Mutations in a minibinder against a phage head completion protein

The target is the phage head completion protein of Fusobacterium mortiferum.

Target sequence: MSLASRLKNRIEIHRRTLVAGKLGDTFEDTLLKKMWADIVPAGAGVKGAEAETERVENKFKIIIRKTDIKHTDYIMFEGEKYEINHIIRNFNTNNYLEVYATLVRR

Starting binder sequence: SREELEEAVLEAYQILEEAAFDLETKIDKSDAGKFARFLRLKRRLRRNSGNRRAVQRIISQIREVLKELARYFEEFDIENLERAFEKIERLQ

Predicted structure:
């Protein structure tokens, strides 16, 4: 199965901009781009004694094509927000990015 | 192989879909006809993904439309798309 055929999820990349206000600074969000992505749970490799914690349940690896994405951006998928932890560039000689993100639950 | 061609075309199709979103938000009324042609060619590429001659002809037509709409494309989308087209051409 090719990597392109794995990119079946439609995600949004959003960017926060700090805006000054009367009660202090606030963030305003802008939709930058919609992209095809692969979204995979990334629970393996948790260190510590036998840690099978709920924090691992919220970690995801998101594969997309190269684009102007920053670690301070966030991803929306199916109405849920994913905060970016870090980005590995040059994944799979095909010019893909690996975005490691945490699902924000309330 | 036919399967390899279809998979490479899927990659190009996905990139064209990503670019279409950008074009839709940016395109001027004077280029609406060219945008409509871009969308039709994108759809035709997907429909003909296993047909070598059709794919090659459609890619050539897409390249022509891309030149006419060049000012609307982000650099990453052009780079990704040309890489995908080169992959398809190597399968021929």
């Amino acid at each position: 199965m090719s990597l392109a055929s794995r990119l079946k999820n439609r995600i949004e990349i959003h960017r926060r901009t700090l805006v000054a206000g009367k009660l202090g600074d606030t963030f305003e969000d802008t939709l930058l781009k919609k992209m095809w992505a692969d979204i995979v749970p990334a629970g393996a490799g948790v260190k510590g004694a036998e840690a099978e914690t709920e924090r691992v349940e919220n970690k995801f690896k998101i594969i997309i094509r190269k684009t102007d994405i920053k670690h301070t951006d966030y991803i929306m998928f199916e109405g849920e927000k994913y905060e970016i932890n870090h980005i590995i560039r040059n994944f799979n000689t095909n010019n893909y990015l690996e975005v490691y993100a945490t699902l924000v639950r309330r | 192989s036919r399967e390899e061609l279809e998979e490479a075309v899927l990659e190009a199709y996905q990139i064209l879909e990503e670019a279409a979103f950008d074009l839709e938000t940016k395109i001027d009324k004077s280029d609406a006809g060219k945008f409509a042609r871009f969308l039709r060619l994108k759809r035709r590429l997907r429909r003909n993904s296993g047909n070598r001659r059709a794919v090659q002809r459609i890619i050539s037509q897409i390249r022509e439309v891309l030149k006419e709409l060049a000012r609307y494309f982000e650099e990453f989308d052009i780079e990704n798309l040309e890489r995908a087209f080169e992959k398809i051409e190597r399968l021929q």

All structures and mutational effects described here come from computation, not from experiment.

The first mutant changes binder Leu10 to Ile, Phe76 to Ala and Asn80 to Asp. Under these mutations, predicted binding is much worse. In the parent sequence, Leu10 in helix 1 touches target Ser5, while in helix 4 Phe76 lies against target Lys66, Thr67 and Asp68, and Asn80 hydrogen-bonds to the Lys66 backbone. The mutant cannot be placed reliably, and no single mutation can be blamed.

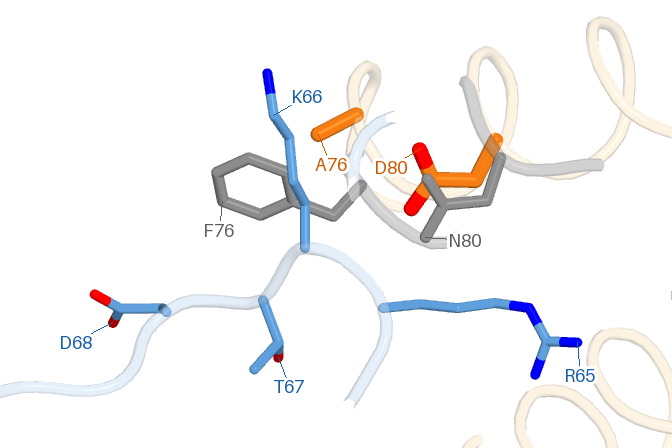
Phe76 to Ala and Asn80 to Asp are overlaid on the parent pose near target Lys66, Thr67 and Asp68, with old side chains gray, new ones orange and target residues blue. Only one of the repeated predictions is pictured each time, with dashes for its possible hydrogen bonds; the discussion ignores those that don't recur across predictions.

With binder Phe21 to Leu and Phe76 to Trp, predicted affinity decreases. Phe21 originally covers target Leu31, Lys33 and Lys34. Leucine may cover this strand less well, but the new pose is uncertain and either mutation could be responsible.

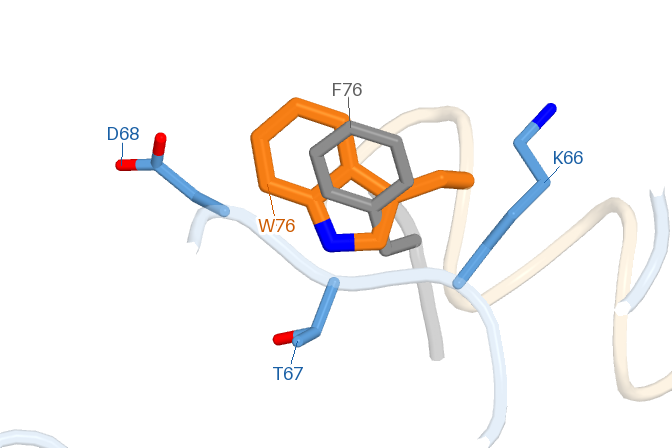
Phe76 to Trp is shown beside target Lys66, Thr67 and Asp68.

When Leu10 to Thr, Gln14 to Phe and Phe21 to Asp are introduced into the parent sequence, modelled binding is greatly weakened. No dependable pose emerges. Two hydrophobic side chains are lost along with the Gln14 amide, which hydrogen-bonds to target Arg65 and the backbone of target Ala4 and Leu7.

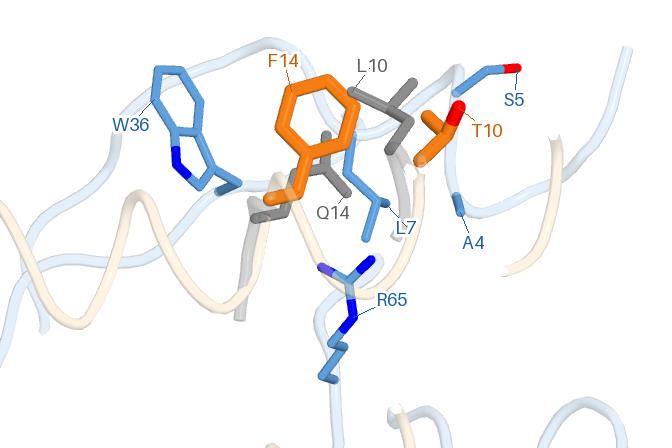
Gln14 to Phe and Leu10 to Thr are shown with target Ala4, Ser5, Leu7, Trp36 and Arg65.

Under binder Ile15 to Trp, Glu18 to Tyr and Asp77 to Glu, predicted binding is much worse. In the parent, Ile15 touches target Arg65, Glu18 pairs with that arginine and hydrogen-bonds to the target Trp36 backbone, and Asp77 pairs with target Lys33. Crowding and lost charge near Arg65 are plausible causes, although the mutant's placement is unresolved.

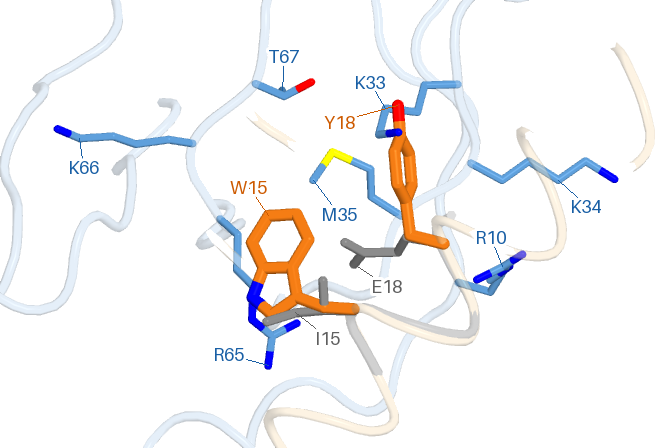
Glu18 to Tyr and Ile15 to Trp are overlaid on the parent pose near target Met35 and Arg65.

The Leu10 to Ala mutant's computed affinity decreases. Its pose is uncertain, but a methyl group is probably too short to preserve the binder's packing against target Ser5.

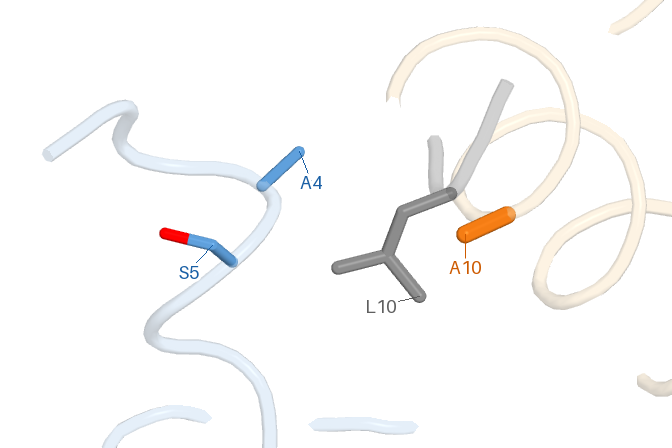
Leu10 to Ala is shown beside target Ala4 and Ser5.

When Gln14 to Phe alone enters the parent sequence, predicted binding is greatly weakened. Glutamine rests against target Trp36 while hydrogen-bonding to target Ala4, Leu7 and Arg65. A phenyl ring cannot make those bonds, which may explain why no convincing complex is obtained.

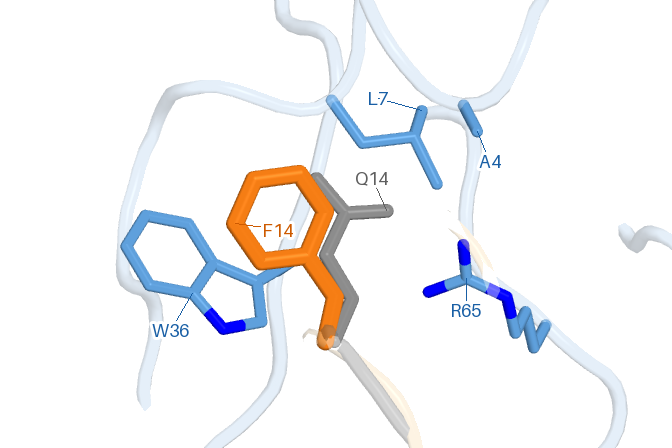
Gln14 to Phe is overlaid on the parent pose among target Ala4, Leu7, Trp36 and Arg65.

Under binder Glu11 to Asn, Glu17 to Gln and Phe76 to Tyr, modelled binding is much worse. Glu11 originally touches target Ala4 and hydrogen-bonds to target Tyr96, whereas Glu17 only grazes target Arg10 and Trp36. Removing two negative charges opposite a basic surface may be costly, but there is no reliable pose to confirm this.

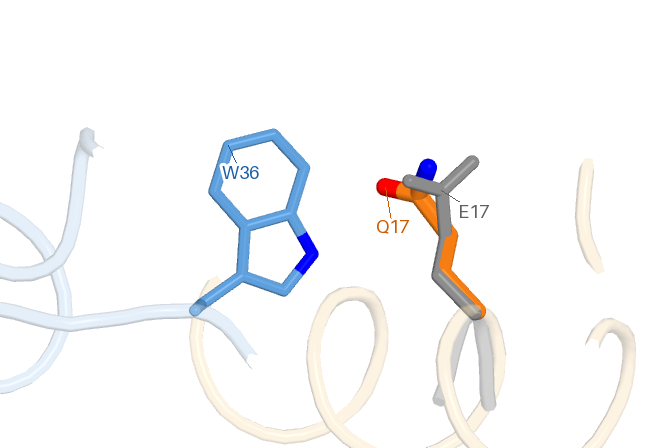
Glu17 to Gln is overlaid on the parent pose beside target Trp36.

The Glu17 to Asp mutant's predicted affinity increases greatly. Where the binder's glutamate makes only glancing contact, aspartate forms a salt bridge with target Arg10 and a hydrogen bond to target Trp36. Binder Glu74 also gains a hydrogen bond to target Thr67. Since the charge is unchanged, the shorter side chain probably positions its carboxylate better. This mutant becomes the parent sequence.

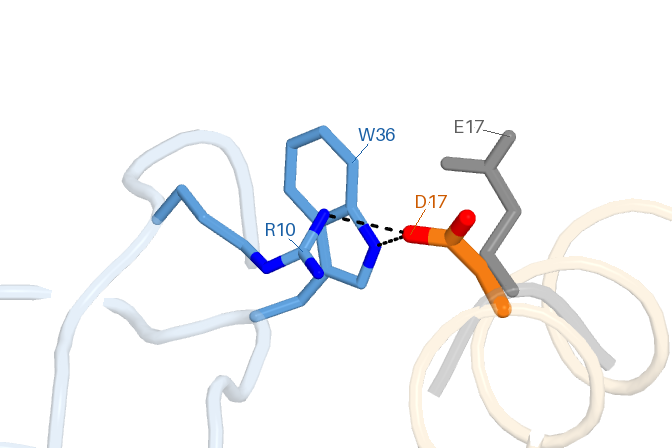
Glu17 to Asp is shown with target Arg10 and Trp36.

When Glu7 to Ala, Glu18 to His and Asp22 to Gly are introduced into this parent, computed binding is greatly weakened. The original residues respectively touch target Ser2, pair with target Arg65 and pair with target Lys33. The mutant has no trustworthy pose, perhaps because those salt bridges are removed and glycine also loosens the helix.

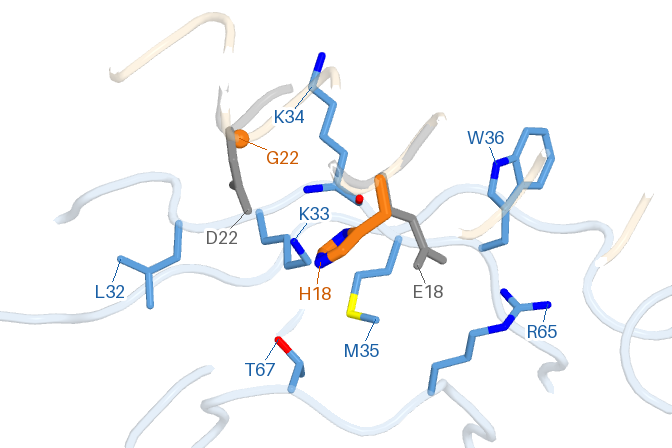
Glu18 to His and Asp22 to Gly are overlaid on the parent pose near target Lys33, Trp36 and Arg65.

Under binder Glu11 to Arg, predicted binding is much worse. The mutation reverses the charge of a residue that contacts target Ala4 and Tyr96. Repulsion from nearby target Arg65 is a reasonable inference, although the new contacts are undetermined.

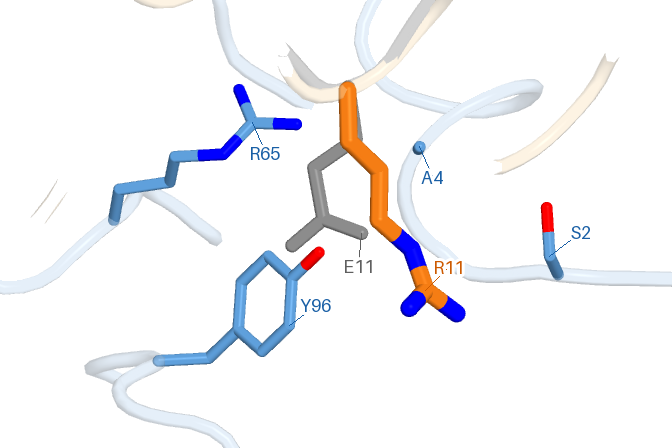
Glu11 to Arg is shown with target Ala4, Arg65 and Tyr96.

The Gln14 to Arg mutant's modelled affinity decreases sharply, and the binder cannot be positioned with confidence. Arginine can donate hydrogen bonds, but it is probably too long for the site at the target Ala4 and Leu7 backbone, and would bring positive charge beside target Arg65.

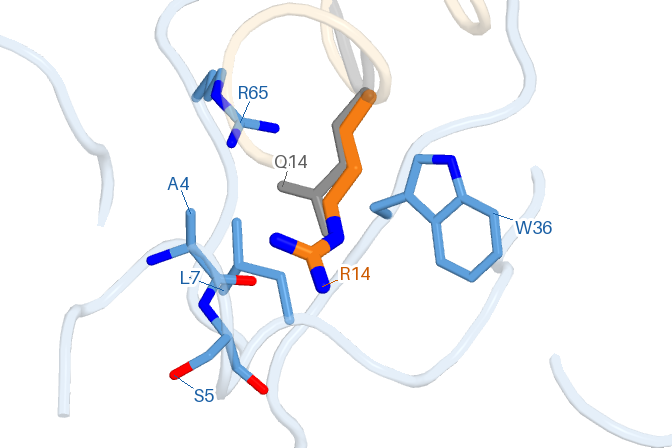
Gln14 to Arg is overlaid on the parent pose among target Ala4, Leu7, Trp36 and Arg65.

When Glu7 to Asp, Glu74 to Gly and Arg83 to His enter the parent sequence, predicted binding is improved. Asp7 still touches target Ser2, Gly74 gives up the loop's bonds to target Lys33 and Thr67, and His83 only brushes target Asn95, to which arginine was hydrogen-bonded. Meanwhile, binder Glu79 gains a salt bridge with target Lys66. Removing the arginine may favor that pairing, but the contacts do not fully explain the gain. All three mutations are carried forward.

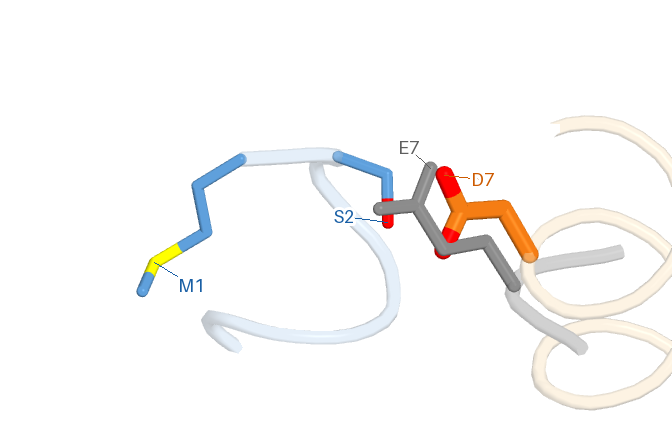
Glu7 to Asp is shown beside target Met1 and Ser2.

Under binder Leu10 to Tyr, computed binding is worse. Tyrosine contacts target Ala4 and Ser5, as leucine does in this parent, but binder Asp7 loses its packing against target Ser2, and binder Gln14 against target Ala4. The larger ring may nudge its neighbors away from the surface.

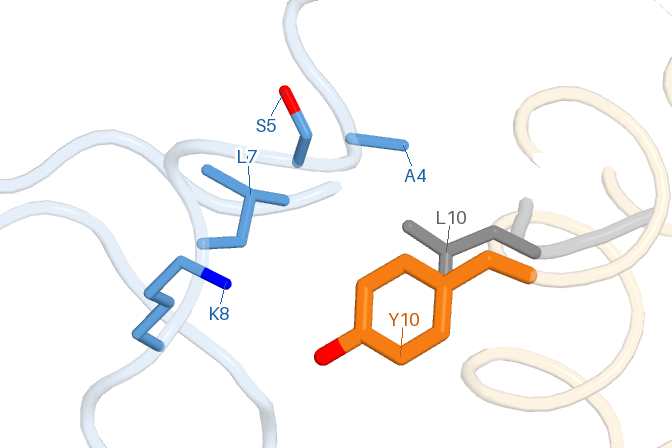
Leu10 to Tyr is shown with target Ala4, Ser5, Leu7 and Lys8.

With binder Glu11 to Lys and Asp22 to Glu, predicted affinity decreases sharply, and no pose is well supported. Position 22 keeps the charge that pairs with target Lys33, though with longer reach. Position 11 again turns positive near target Arg65, making it the likelier cause given the earlier arginine result.

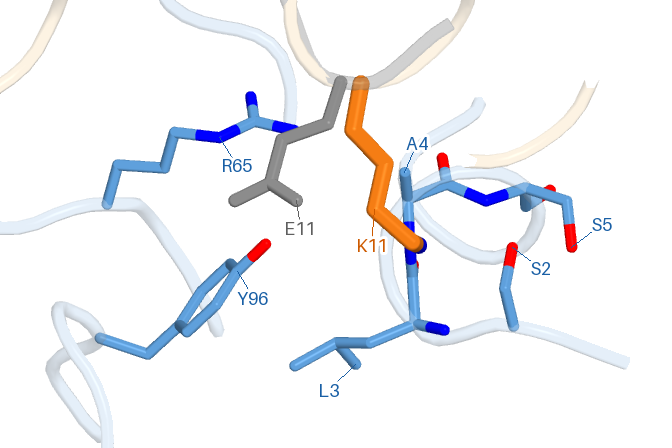
Glu11 to Lys is overlaid on the parent pose near target Ala4, Arg65 and Tyr96.

When Ile15 to Thr and Phe76 to Asn are introduced into the parent sequence, modelled binding is improved. Thr15 replaces nonpolar contact with a hydrogen bond to target Arg65, and Asn76 retains contact with target Lys66 and Thr67 but not Asp68. Binder Glu18 gains a backbone hydrogen bond to target Lys33 and binder Phe21 reaches target Leu32, while binder Glu11 loses its bond to target Tyr96. The smaller polar residues may let helix 1 settle against the target strand. Their contributions are not separated, and both are carried forward.

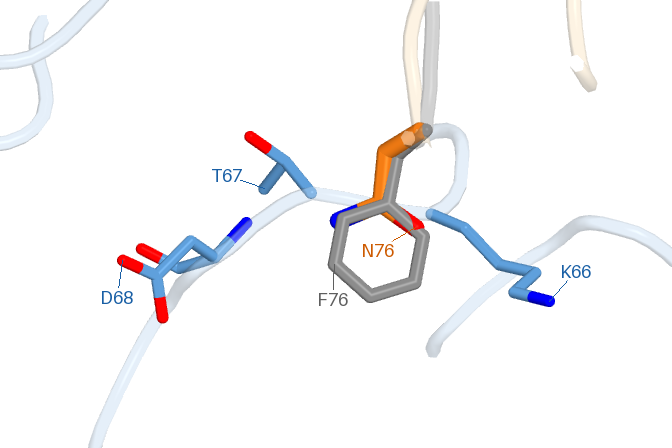
Phe76 to Asn is shown beside target Lys66, Thr67 and Asp68.

Under binder Asn80 to Glu, predicted binding is much worse. The hydrogen bond to the target Lys66 backbone disappears, and glutamate scarcely reaches target Arg65. The newly acquired contacts of binder Thr15, Glu18 and Phe21 also vanish. The short amide, which unlike a carboxylate can donate a hydrogen bond, thus appears to help seat both helices.

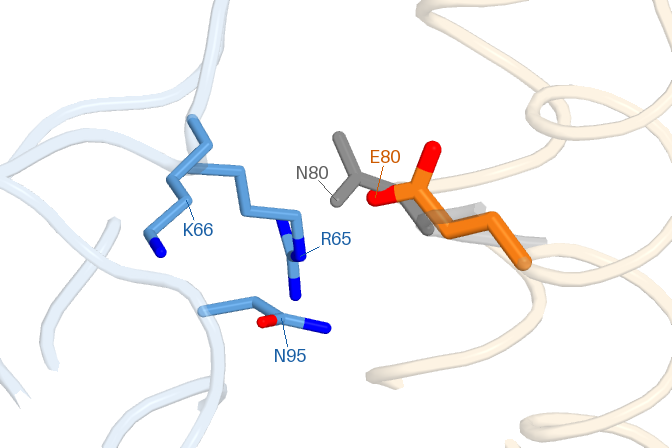
Asn80 to Glu is shown with target Arg65, Lys66 and Asn95.

With binder Lys67 to Pro, Glu79 to Ser and His83 to Gln, computed affinity is roughly maintained. Position 67, in helix 3, makes no persistent target contact in either form. Ser79 forfeits the salt bridge to target Lys66, while Gln83 keeps a hydrogen bond that histidine now makes to target Asn95. Binder Thr15 trades its bond to target Arg65 for packing, and binder Leu10 and Gln14 no longer pack against target Ala4. Why these losses cost so little is unclear. The parent sequence is retained.

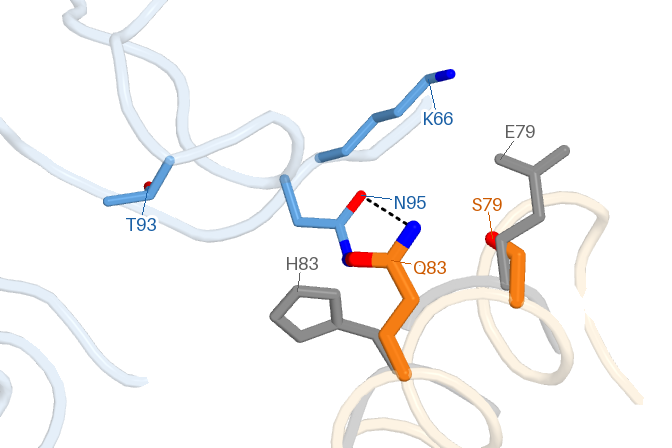
His83 to Gln and Glu79 to Ser are shown with target Lys66, Thr93 and Asn95.

When Leu10 to Ser, Phe21 to Tyr and His83 to Arg enter the parent sequence, predicted binding is greatly weakened. Ser10 loses contact with target Ala4 and Ser5, and Tyr21 touches only target Lys34, whereas phenylalanine spans Leu31 through Lys34. Arg83 lacks the hydrogen bond to target Asn95 and sits near the like charge of target Lys66. Binder Glu18 also loses its backbone bond to target Lys33. Reduced packing and repulsion probably both contribute.

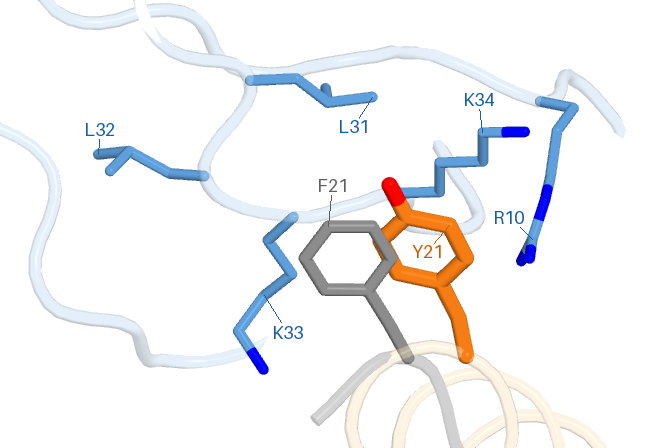
Phe21 to Tyr is shown with target Arg10 and Leu31 through Lys34.

Under binder Glu11 to Asp and Asn76 to Tyr, modelled binding is essentially unaffected. Asp11 turns glutamate's marginal contacts into packing against target Ala4 and a salt bridge with target Arg65, and Tyr76 adds contact with target Asp68. These additions bring no evident benefit, for reasons the contacts do not reveal, and neither mutation is kept.

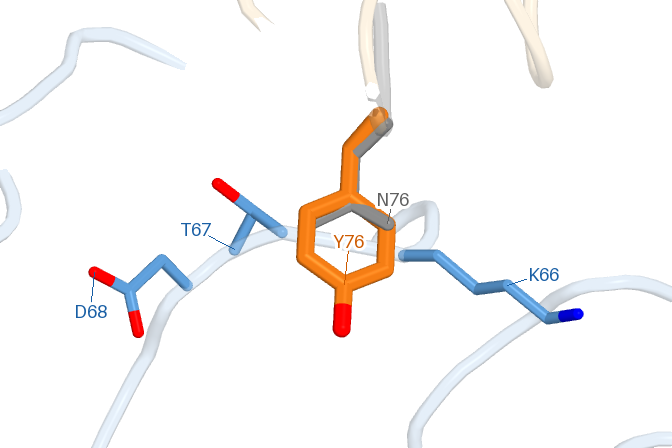
Asn76 to Tyr is shown beside target Lys66, Thr67 and Asp68.

The best design carries Glu7 to Asp, Ile15 to Thr, Glu17 to Asp, Glu74 to Gly, Phe76 to Asn and Arg83 to His. It has a confidently modelled interface and is predicted to bind far better than the starting binder.

Final binder sequence: SREELEDAVLEAYQTLDEAAFDLETKIDKSDAGKFARFLRLKRRLRRNSGNRRAVQRIISQIREVLKELARYFGENDIENLEHAFEKIERLQ

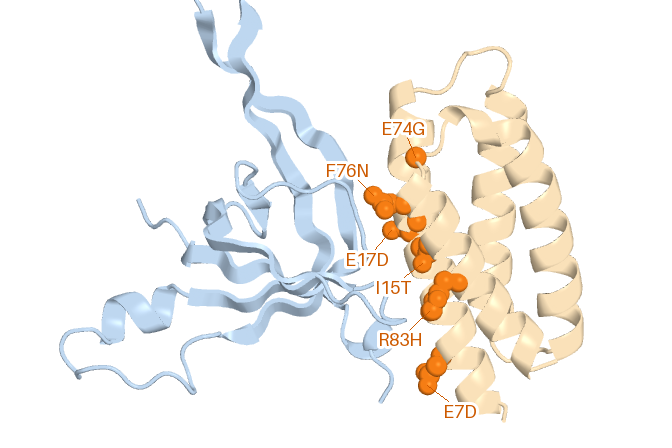
The final complex is shown with the target pale blue, the binder pale orange and side chains that differ from the start as orange spheres.

The predictions favor an acidic helix 1 facing target Arg10, Lys33 and Arg65. Single mutations give the clearest preferences for the binder: a short carboxylate at 17, backbone-binding amides in Gln14 and Asn80, and a medium-sized hydrophobe, leucine, at 10. Combined mutations support, less directly, keeping Glu18, Phe21 and Asp22, and using threonine at 15 with asparagine at 76. Binder positions 74, 76, 79 and 83 appear more tolerant, although they change only alongside others. The predictions disfavor positive charge at 11 or 14, phenylalanine at 14, much smaller or larger side chains at 10, and glutamate at 80.